# Designing a minibinder against a nuclease A inhibitor-like protein

A methionine, the second of a consecutive pair, sits in a target loop just ahead of a serine and a glutamate. Its flexible, nonpolar side chain stands out in an otherwise largely polar, acidic site. The target is a nuclease A inhibitor-like protein from Sphingobacteriaceae, possibly one domain of it, and the binder is a helical protein of 65 residues.

Target sequence: MSLQSNLERAANGLVMMSESEYPFDYISSEETALSPALALKLTGKPEGTLITTTTLDYLLRNLTDPSSGSVSSAEAEQYQQMAAALKDSLKELTVYRVGDVQVDVLILGLTAGGKVAGMRTKLIET

Starting binder: DYERRRRSYERYYRASQRMRLSPEQRARLEDILRRLYEALQQGREDYKDYAQMLLGLFRQARRAA

Predicted starting complex, target first:
Amino acid sequence: MSLQSNLERAANGLVMMSESEYPFDYISSEETALSPALALKLTGKPEGTLITTTTLDYLLRNLTDPSSGSVSSAEAEQYQQMAAALKDSLKELTVYRVGDVQVDVLILGLTAGGKVAGMRTKLIET
Amino acid sequence: DYERRRRSYERYYRASQRMRLSPEQRARLEDILRRLYEALQQGREDYKDYAQMLLGLFRQARRAA
Repeated sequence: MSLQSNLERAANGLVMMSESEYPFDYISSEETALSPALALKLTGKPEGTLITTTTLDYLLRNLTDPSSGSVSSAEAEQYQQMAAALKDSLKELTVYRVGDVQVDVLILGLTAGGKVAGMRTKLIET
Repeated sequence: DYERRRRSYERYYRASQRMRLSPEQRARLEDILRRLYEALQQGREDYKDYAQMLLGLFRQARRAA
């Protein structure tokens, strides 16, 4: 049972709800440190692209809360389970937002082996 | 770009007029749109919350039978 398989199972069928509905895809790197520079490299976007950070809880704030009105109770539970799997599997979880309208979203942390891994998605903000 | 964002959200308002919404859903939609517009005019970041709620409402309404 691999880290990748566990995270893909937890994220199966879920999307980052925005004007797009992009799934959560597994991503990993041989790098051992989290940084905005690594996040940029993983997206392939050009140098100078806007990079901001947030937390996983903030990213998923409306998707994990059935009272938000964004999701059903069943959907909220699925997002909660994905968040828990990420938190259980990775240390120092950080969300990198790369871009400003078409935003690449990288949920990254450190594996037990000390390397960077996580999930990637995309959103469109107006 | 405030104008681009405003036009995008006006598109959502028009789309909502073609949907069959319950009175409860309609009231909620109008409240969300009002709050979204206010946040945009005031330059507040919480417009993002209202936008996500709006998309959730549309998604739920399209799936309801």

All structures and binding outcomes here come from prediction, not measurement. Each variant carries one mutation, made in the best design so far and compared with it.

## R5→H

Binder R5 lies in helix 1. Its contacts are unknown, because the starting design has no reliable placement on the target. Histidine is predicted to be neutral. The pose remains uncertain, and the mutation is not kept.

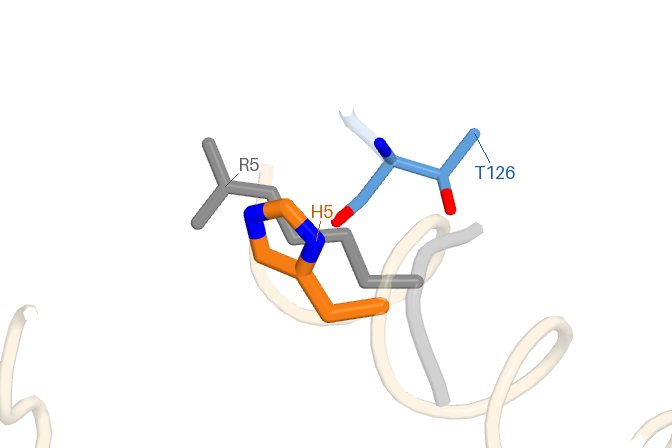
R5→H near target T126, with the old side chain in gray, the new one in orange and target residues in blue. In every panel, a dashed line is a polar contact in that particular model; a bond that most other predictions lack is treated as absent in the text.

## R11→E

This mutation reverses a charge in helix 1, where R11 has no dependable contacts yet. The predicted effect is neutral, so arginine stays. With neither design confidently docked, the comparison says little about charge preference.

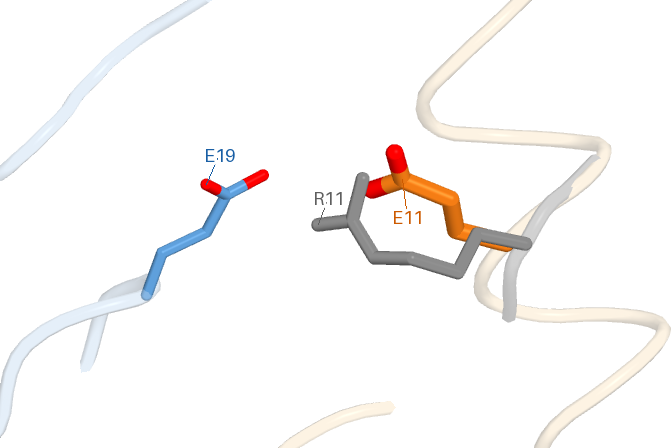
R11→E beside target E19.

## G56→E

Binder G56, in helix 3 of the still unplaced design, gains an acidic side chain. The change is predicted to be deleterious and is dropped. Added bulk or negative charge may be responsible, but there is no trustworthy pose to show it.

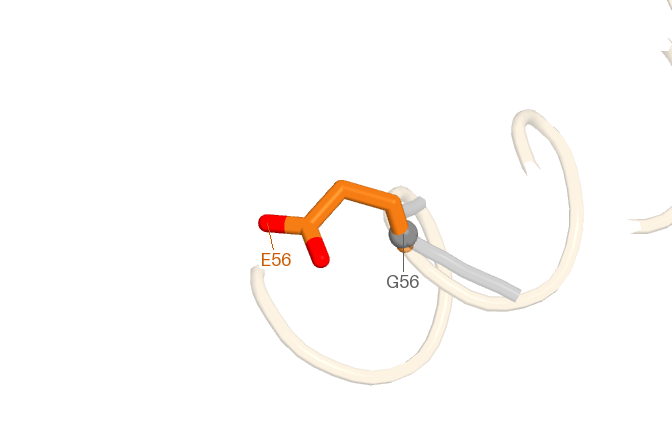
G56→E, with the old binder laid onto the new pose and no target residue close enough to draw.

## M53→I

Binder M53, also in helix 3, likewise has no established partner. Isoleucine is predicted to be beneficial, and this variant becomes the best design so far. A credible pose appears, with I53 against target S68 and G69. The shorter, more rigid side chain may fit this loop of small residues better than methionine does.

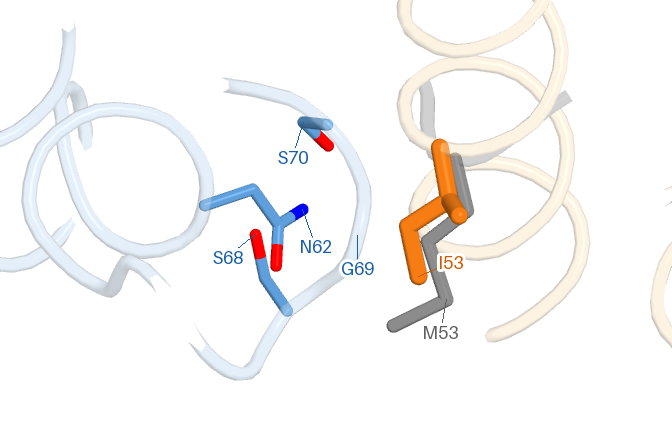
M53→I with target N62, S68, G69 and S70.

## R63→K

Near the end of helix 3, binder R63 forms a salt bridge with target E75. Lysine is predicted to be beneficial and is carried forward. K63 makes the same bridge, so the contacts leave its advantage unexplained.

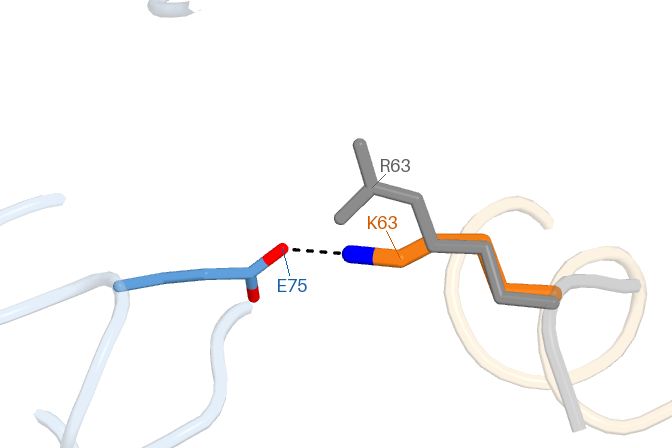
R63→K beside target E75.

## I32→L

Binder I32, in helix 2, makes no lasting contact with the target. Exchanging it for its isomer is predicted to be deleterious, so isoleucine stays. L32 also lacks a target partner, but binder L57 loses its packing against target G69. Altered packing within the binder may shift helix 3.

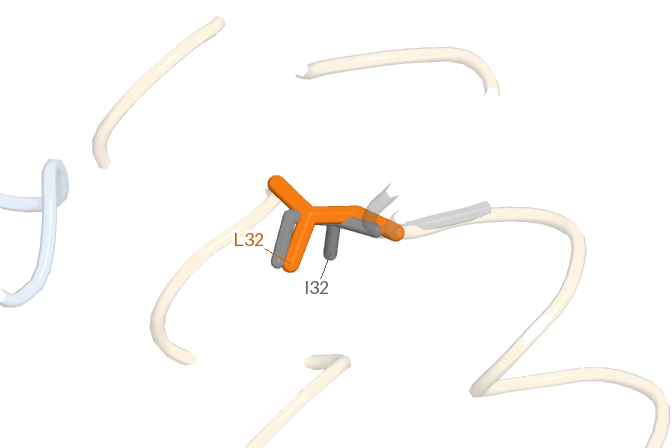
I32→L, with no target residue close enough to draw.

## R59→M

From helix 3, binder R59 rests against target M17 and forms a salt bridge with E21. Methionine is predicted to be strongly deleterious and is rejected. The binder no longer docks with confidence. Arginine offers both an aliphatic stalk and a positive tip, and a long nonpolar chain alone apparently cannot replace it.

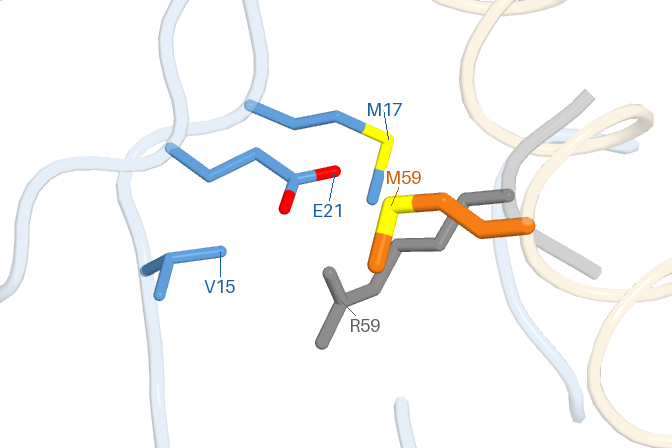
R59→M with target V15, M17 and E21.

## K48→D

Binder K48, in helix 3, packs against target E125 and pairs with its charge, though it also lies near the positive R97. The prediction for aspartate is strongly deleterious, and lysine stays. D48 puts a negative charge beside E125. Binder Q52 gains packing against target M17, while binder R5 loses touch with T126. Turning attraction into repulsion probably outweighs any relief near R97.

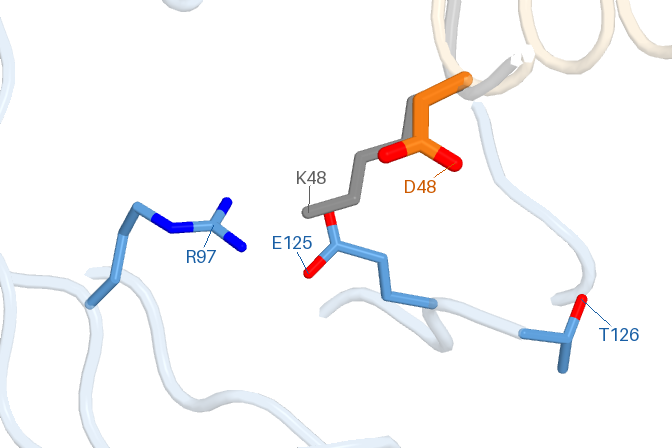
K48→D with target R97, E125 and T126.

## Q52→R

Binder Q52, in helix 3, hydrogen-bonds to the backbone of target M17 and to N62, against which it also packs. Arginine is predicted to be strongly deleterious and is discarded. R52 reaches target L123 and forms a salt bridge with E125, but approaches the positive R61 and R97, and binder R5 leaves T126. The new bridge seems a poor trade for lost hydrogen bonds and added repulsion.

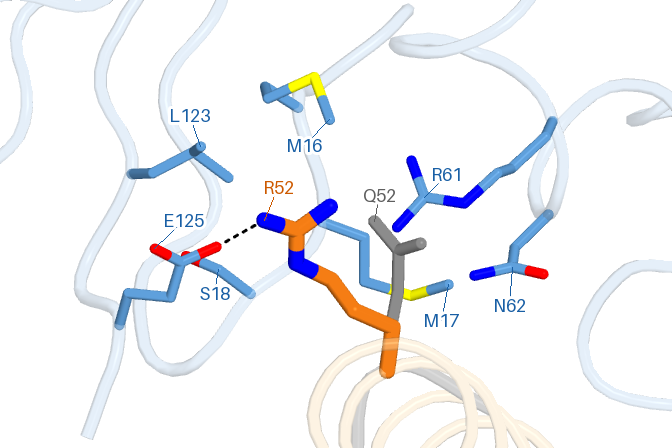
Q52→R with target M16, M17, S18, R61, N62, L123 and E125.

## R11→S

In the best design so far, binder R11 forms a salt bridge with target E19. Serine is predicted to be neutral and is not adopted. S11 holds no persistent target contact, which suggests that the bridge contributes little, perhaps because water competes for both charges.

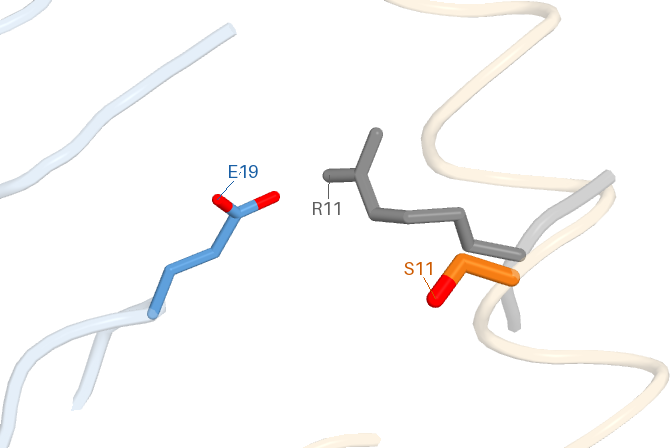
R11→S beside target E19.

## A15→Q

Binder A15, in helix 1, has no regular contact with the target. Glutamine is predicted to be beneficial, and it joins I53 and K63 in the best design so far. Q15 finds no stable target partner either. Target S68 actually loses a backbone hydrogen bond from binder R28 and its packing with I53. The contacts do not account for the gain, which may be indirect.

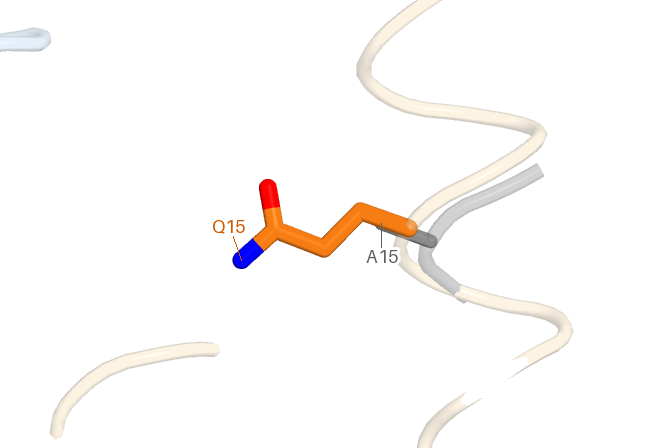
A15→Q, with no target residue close enough to draw.

## L57→P

Binder L57 lies against target G69 from within helix 3. Proline here is predicted to be strongly deleterious, so leucine remains. The variant has no reliable pose. Proline lacks a backbone amide hydrogen and probably distorts the helix that carries much of the interface, so the loss need not reflect the G69 contact alone.

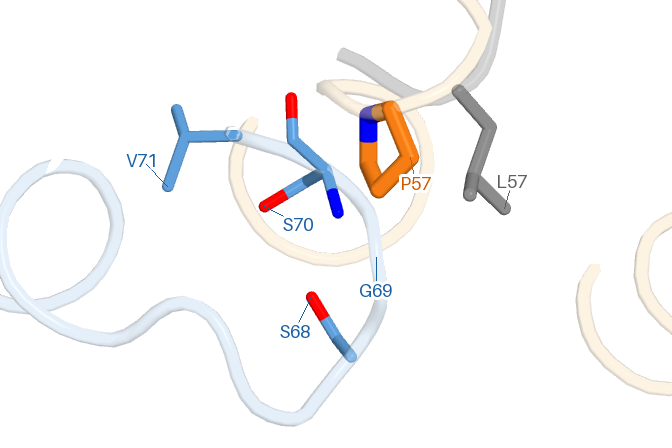
L57→P, laid onto the earlier design's pose, with target S68, G69, S70 and V71.

## Q60→Y

Binder Q60, in helix 3, packs against target S70 and V71 and hydrogen-bonds to the S70 backbone and to E75. A strongly deleterious effect is predicted for tyrosine, which is not kept. Y60 touches V71 and S72 but makes neither hydrogen bond. Binder R59 gains a salt bridge with E75 and stops packing against E21. Aromatic packing apparently cannot substitute for the amide's bonds.

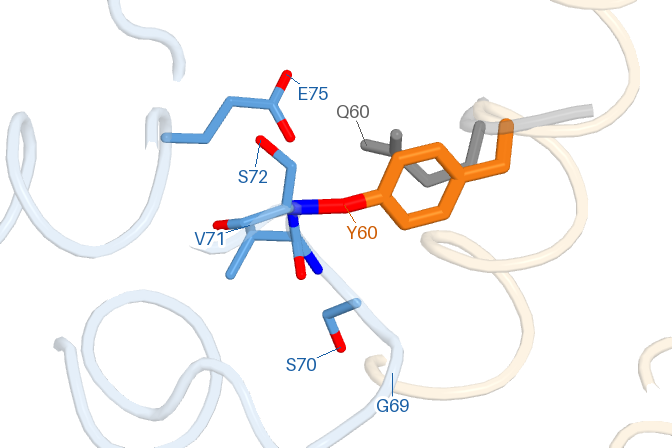
Q60→Y with target G69, S70, V71, S72 and E75.

## Q60→H

The same glutamine, bonded to target S70 and E75, now becomes histidine. This too is predicted to be strongly deleterious, and Q60 stays. H60 keeps no consistent target contact, and binder L57 parts from G69. Since both rings lose the hydrogen bonds, the position likely depends on glutamine's reach and geometry.

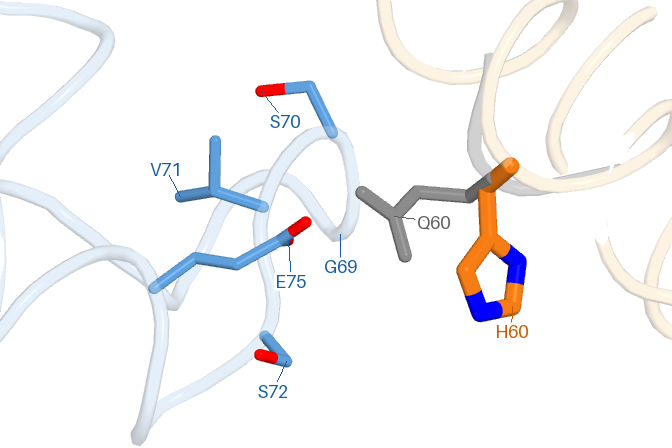
Q60→H with target G69, S70, V71, S72 and E75.

## R4→V

Early in helix 1, binder R4 leans on target V101 and T126. Valine is predicted to be neutral, leaving the best design so far unchanged. V4 retains only the T126 contact, and binder Q52 no longer packs against N62. Arginine's length and charge seem dispensable here.

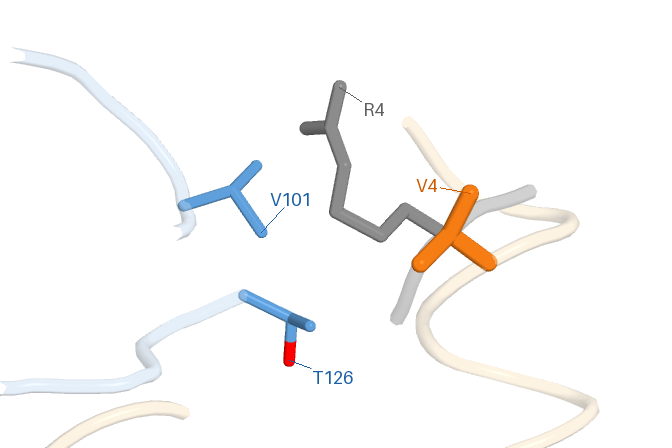
R4→V with target V101 and T126.

## K48→E

In the best design so far, binder K48 packs against target E125. Glutamate is predicted to be strongly deleterious and is rejected. E48 touches E125 and T126 and hydrogen-bonds to T126, including its backbone, yet brings like charges together at E125. Binder Q52, R59 and Q60 lose packing against target N62, E21 and S70, respectively. As with aspartate, repulsion probably unsettles the wider interface.

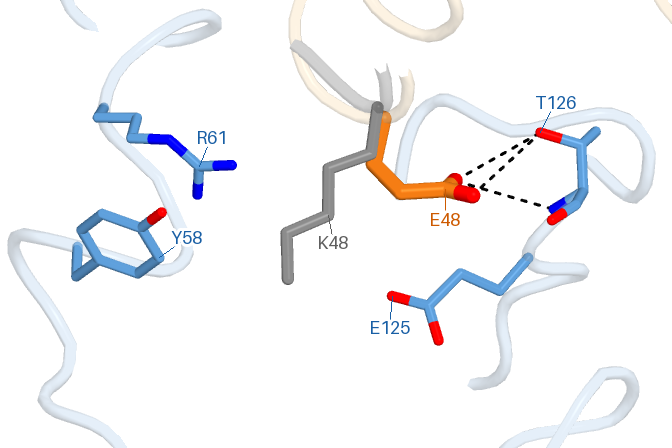
K48→E with target Y58, R61, E125 and T126.

## The resulting design

The best design overall carries M53→I, R63→K and A15→Q. It is predicted to be far better than the start and has a confidently modelled interface.

Final binder: DYERRRRSYERYYRQSQRMRLSPEQRARLEDILRRLYEALQQGREDYKDYAQILLGLFRQARKAA

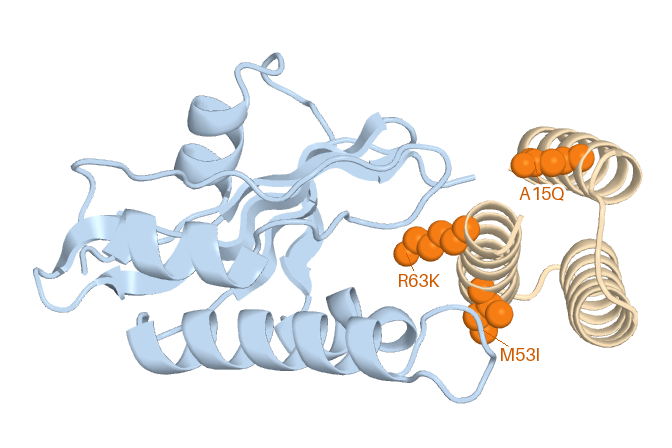
The final complex, with the target pale blue, the binder pale orange and side chains that differ from the start as orange spheres.

## What this target wants from a binder

The predictions favor an intact helix 3 carrying most of the interface, with positive side chains facing the target's glutamates: binder K48 by E125, R59 by E21 and M17, and K63 by E75. They favor glutamines at binder positions 52 and 60, where neutral amides can bond to the target's loop backbones and to N62 and E75. Aliphatic I53 and L57 suit the surface around target N62, G69 and S70.

Other modelled contacts are untested by mutation: binder D49 with target R61 and N62, L55 with M17 through E19, R62 with E21, and Y12 with E19. In helix 1, positions 4 and 11 appear tolerant despite touching the target. Away from direct contact, the predictions prefer Q15 and I32.

They disfavor acids at binder position 48, arginine at 52, proline at 57, methionine at 59, aromatic rings at 60 and, with no structural explanation, glutamate at 56. At this site, new contacts are not predicted to compensate for broken backbone hydrogen bonds or for like charges brought together.